# Redesigning a minibinder against an Amycolatopsis MarR regulator

The target is a MarR family transcriptional regulator from Amycolatopsis. The binding site spans helical surfaces, neighbouring loops and a little strand, mixing hydrophobic side chains with many charged ones.

Target sequence: MSSERAELVERVLGGSRALSTETVMFHTAIAEQRGLSVVESKVTDYLARFGPQTPKALSRLAGLAPASITALIDRLESKGIVTRKPHPEDRRKVLIEIDGAAMASAAPLWDHLVKSVREACEKYADSELEAVLKFLADATAITHESTQMITQGDR

Our 92-residue minibinder meets it mainly through its second and third helices.

Starting binder: SEKDRRYNRAAIRFLRRFESRLEEVFELVRNGEVSEAIEKTMGMIDIALNLLYAVKDPDLRKRLAAAIKRLREILARLQYIEDEIEDAENNQ

The structures and binding effects here are model predictions, and experiments might tell a different story. Each round makes replacements in the reference, meaning the best binder so far.

## Round 1: D87->Q

Binder D87, on helix 3, forms a salt bridge with target K56. With glutamine in its place, the target is predicted to be engaged about as well as by the reference.

Q87 finds no lasting partner, and binder D83 loses its hydrogen bond to target T54. But binder E86 picks up K56, which may compensate. D87 stays.

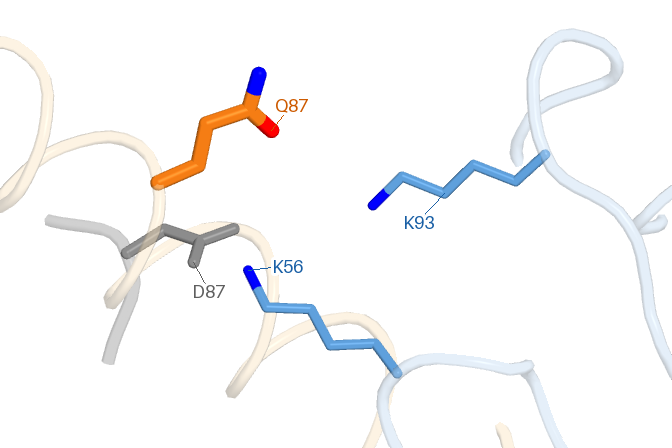
D87->Q near target K56 and K93, with the old side chain gray, the new one orange and target residues blue. Throughout, dashed lines are the polar contacts of just the one model drawn; only those that persist from model to model count as bonds in the text.

## Round 2: A76->I

Binder A76, on helix 3, only grazes target H87. Predicted affinity for the A76->I variant goes up.

Isoleucine reaches target L95, and this hydrophobic contact, which alanine is too short to make, probably explains the gain. Again, binder E86 gains K56 while D83 lets go of T54. This design becomes the reference.

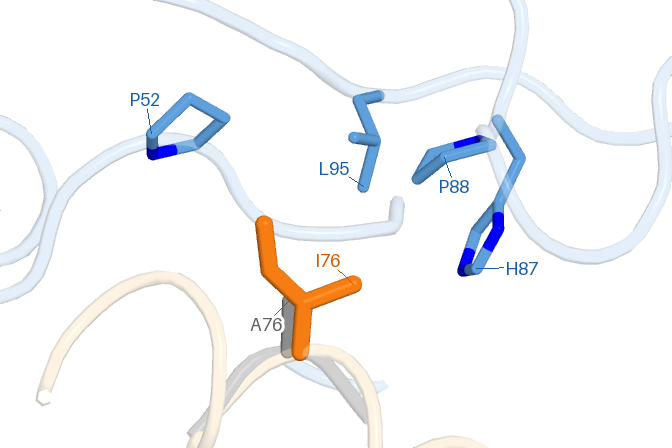
A76->I with target P52, H87, P88 and L95.

## Round 3: Q79->N

In the reference, helix 3's Q79 hydrogen-bonds to target Q53. In the modelled complex, shortening it to asparagine is roughly affinity-neutral.

N79 keeps Q53, adds a hydrogen bond to target R60 and rests against A57, while binder D83 regains T54. However, binder E82 and E86 lose their salt bridges to R60 and K56, respectively. Gains and losses seem to cancel, and Q79 stays.

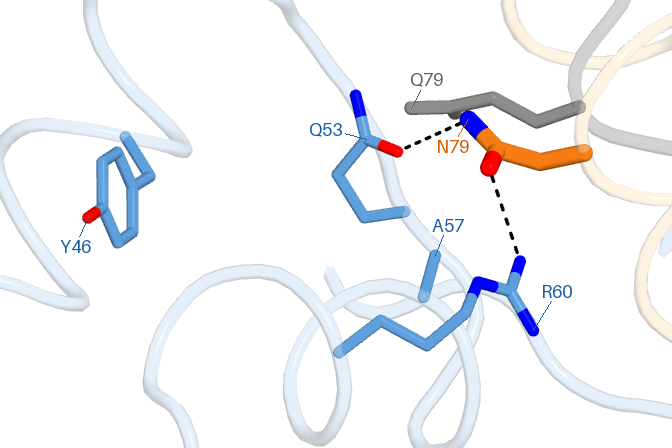
Q79->N with target Y46, Q53, A57 and R60.

## Round 4: I76->Y

Binder I76 sits against target L95. Here's what tyrosine does to this binder: it lowers predicted affinity.

Y76 lies against target P88 instead of L95. Elsewhere, binder Q79 gains contact with target A57, and binder Y7 loses target R118. The ring may be too bulky to settle where isoleucine fits, so I76 stays.

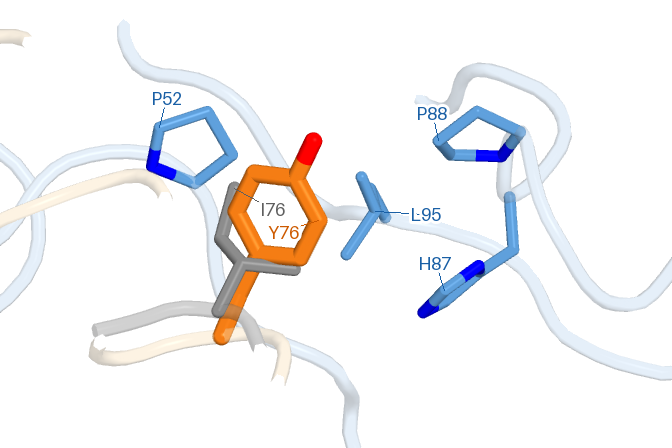
I76->Y with target P52, H87, P88 and L95.

## Round 5: A65->Q

Binder A65, on helix 3, has no persistent contact with the target. With glutamine there, the modelled binder engages the target about as well as the reference does.

Q65 makes no lasting contact either, which likely explains the indifference. The reference is unchanged.

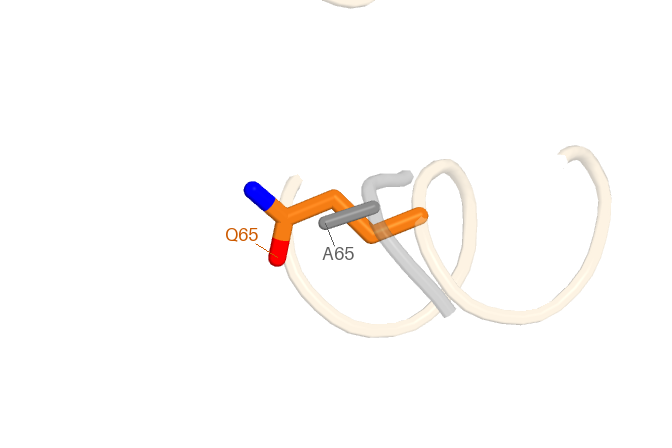
A65->Q, with no target residue close enough to draw.

## Round 6: R9->Q, Y53->G and E82->L

Binder R9, on helix 1, has no stable target partner. Y53, on helix 2, hydrogen-bonds to target D111, including its backbone, and leans on V114 and R118. E82, on helix 3, forms a salt bridge with target R60. Predicted affinity for the combined variant goes up.

Neither Q9 nor G53 holds on to the target, while L82 lies against R60. Binder Q79 switches its hydrogen bond from target Q53 to R60 and gains A57, and binder Y7 loses R118.

The contacts don't readily explain the gain, and no single replacement can take the credit. Still, Y53's many interactions appear dispensable in this combination. All three replacements carry forward.

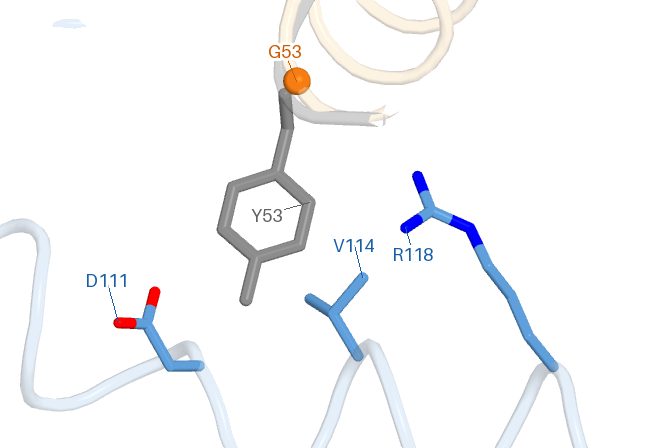
Y53->G with target D111, V114 and R118.

## Round 7: Q79->N

Binder Q79 now touches target A57 and hydrogen-bonds to R60. In this new setting, asparagine is computed to be an essentially affinity-neutral change.

N79 preserves both interactions and adds a hydrogen bond to target Q53. That bond may be worth little, since surface polar groups give up water to pair with each other. Q79 stays.

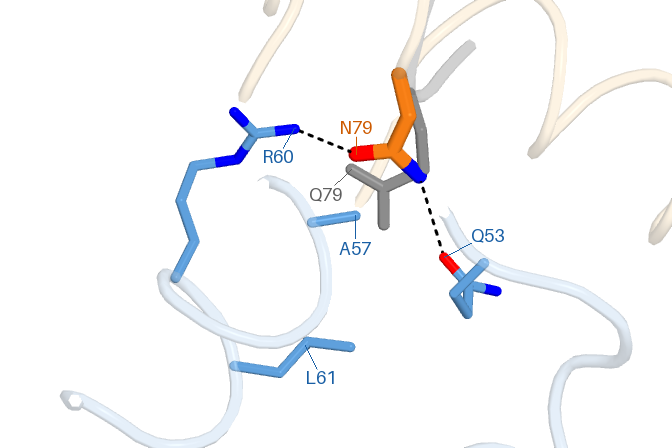
Q79->N with target Q53, A57, R60 and L61.

## Round 8: A54->F

Binder A54, on helix 2, just brushes target R118. Swapping in phenylalanine lowers predicted affinity.

F54 does press against R118, so the contacts alone don't explain the loss. Perhaps the ring crowds this polar spot or restricts the arginine. The reference keeps A54.

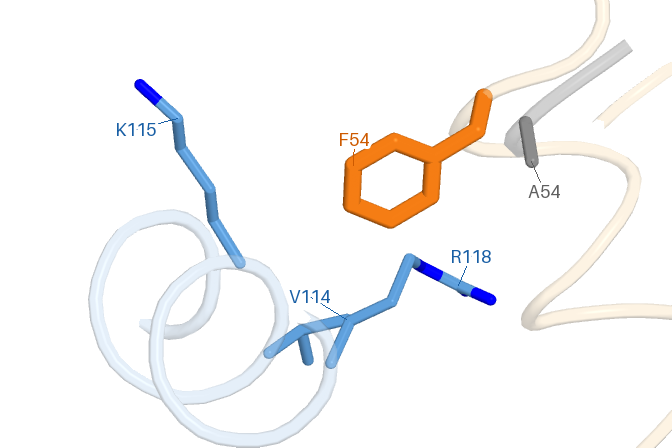
A54->F with target V114, K115 and R118.

## Round 9: L82->A

Binder L82 rests against target R60. With alanine in place, predicted engagement is about as good as the reference's.

A82 hardly reaches R60, suggesting that leucine's packing contributes little and is unlikely to explain round 6. L82 stays.

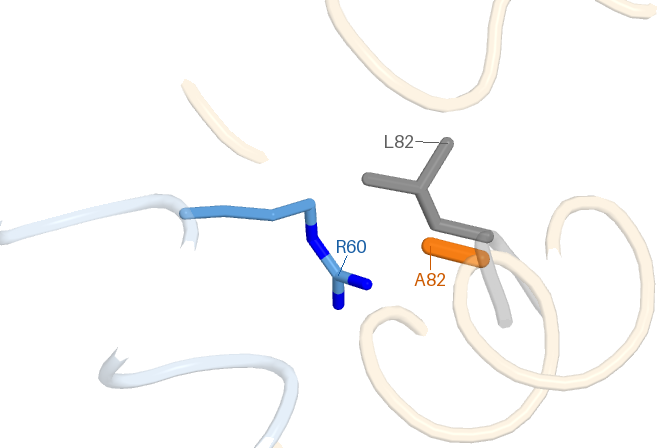
L82->A with target R60.

## Round 10: D46->N, N50->R and R72->N

On binder helix 2, D46 forms a salt bridge with target R49 and touches F50, while N50 has a backbone hydrogen bond with target R118. On helix 3, R72 hydrogen-bonds to the backbone of target A48 and R49 and lies against F50 and G51. Predicted affinity for this variant drops sharply.

N46 keeps F50 but trades the salt bridge for a hydrogen bond. Binder R50 only grazes target L133, and N72 scarcely reaches R49, F50 and G51. A new salt bridge from binder R6 to target D126 doesn't make up the difference. Weakening several interactions around target R49 is a plausible cause, though this round can't divide the blame. None of the three is kept.

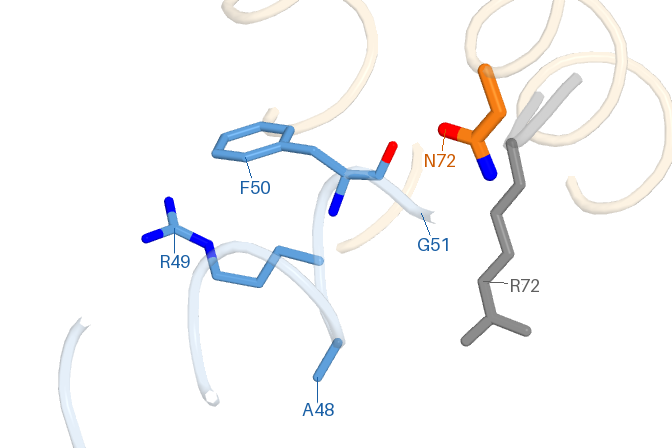
R72->N with target A48, R49, F50 and G51.

## Round 11: R77->K

Binder R77, on helix 3, forms a salt bridge with target E89. In the modelled complex, lysine is a roughly affinity-neutral replacement.

K77 keeps the positive charge but makes only marginal contact with E89, so a close pairing there seems optional. R77 stays.

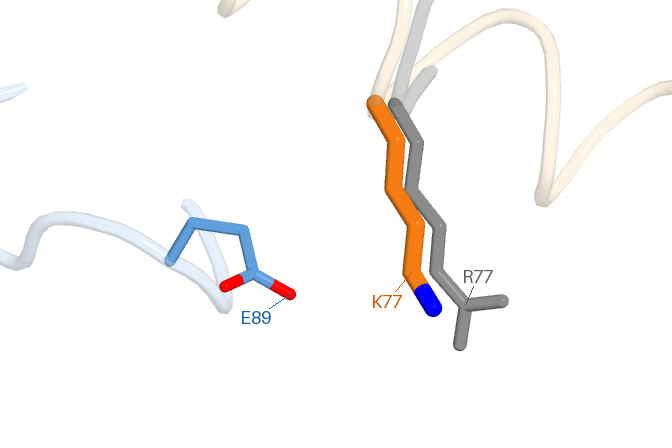
R77->K with target E89.

## Round 12: I47->L

Binder I47, on helix 2, makes no sustained contact with the target. Here's what leucine does: it raises predicted affinity.

L47 makes none either, so the contacts offer no explanation. Leucine generally suits helices better than beta-branched isoleucine, and it might steady the helix carrying binder D46 and N50. This variant becomes the reference.

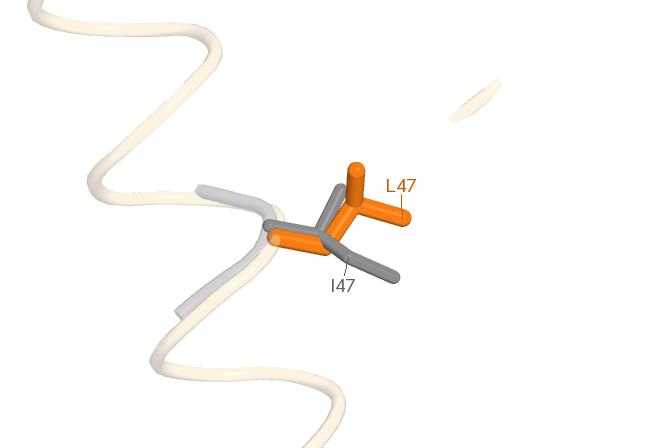
I47->L, with no target residue near enough to show.

## Round 13: Q79->Y

Binder Q79 still contacts target A57 and hydrogen-bonds to R60. With tyrosine in place, the target is expected to be engaged about as well as before.

Y79 lies against target Q53 and A57 without the R60 hydrogen bond, and binder E84 loses its salt bridge to target K93. Packing may substitute for polar contacts at this apparently tolerant position. Q79 stays.

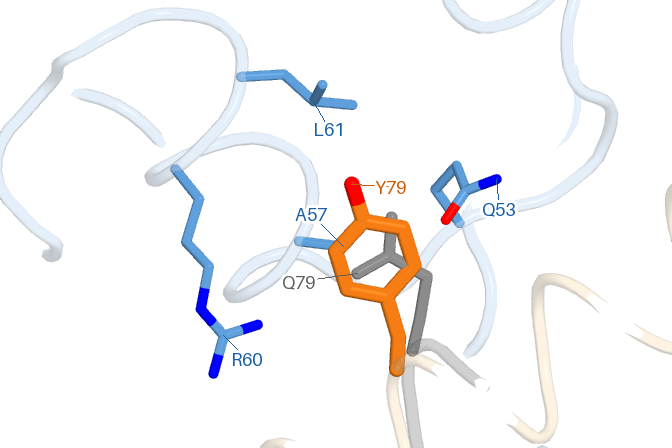
Q79->Y with target Q53, A57, R60 and L61.

## Round 14: N90->L

Binder N90, near the end of helix 3, has no regular target partner. Predicted affinity for the N90->L variant stays about the same.

L90 finds no partner either, so its hydrophobic surface presumably goes unused. The reference keeps N90.

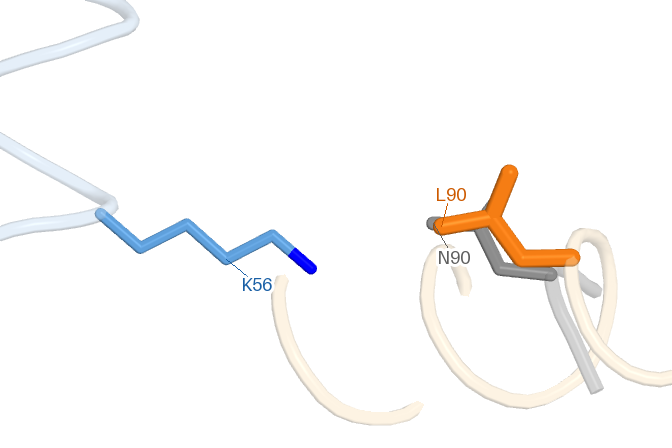
N90->L near target K56.

## Round 15: R72->L

Binder R72 hydrogen-bonds to the backbone of target A48 and R49 and sits against F50 and G51. In the modelled complex, leucine is a strongly affinity-reducing change.

L72 retains only the F50 contact. Arginine's length and hydrogen-bond donors likely let it reach backbone carbonyls, whereas leucine's side chain cannot donate and asparagine's is short. Losing R72 could thus be enough to explain round 10, though it doesn't clear the other two replacements. R72 stays.

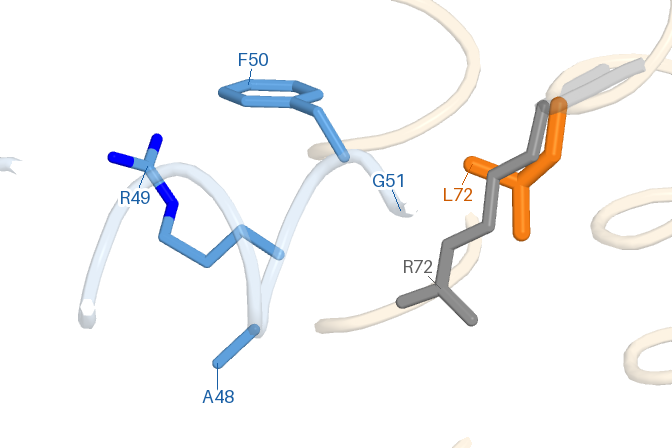
R72->L with target A48, R49, F50 and G51.

## The resulting binder

The best design comes from round 12 and carries R9->Q, I47->L, Y53->G, A76->I and E82->L. It is predicted to bind far better than the starting binder, with a confidently modelled interface.

Final binder: SEKDRRYNQAAIRFLRRFESRLEEVFELVRNGEVSEAIEKTMGMIDLALNLLGAVKDPDLRKRLAAAIKRLREILIRLQYILDEIEDAENNQ

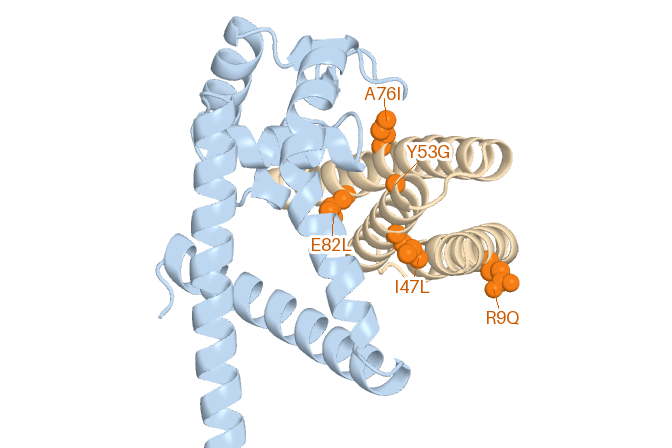
The final complex, with the target pale blue, the binder pale orange and side chains that differ from the start as orange spheres.

## What this target wants

The predictions favor arginine at binder position 72, bonding to the backbone of target A48 and R49, and a medium-sized hydrophobic residue such as isoleucine at 76, reaching target L95. They also prefer leucine to isoleucine at 47, probably for indirect reasons.

Other binder residues fill out the modelled interface without having been tested singly. M42, I45, D46 and L75 surround target F50, D46 pairs with target R49, and Y80 lies along the target's H87 to K93 loop. Acidic D83 and E86 face target K56 and R60.

Binder positions 65, 77, 79, 82, 87 and 90 tolerate the single replacements tried. The predictions argue against giving up R72 or placing bulky aromatics at 54 or 76, even when those rings make new contacts.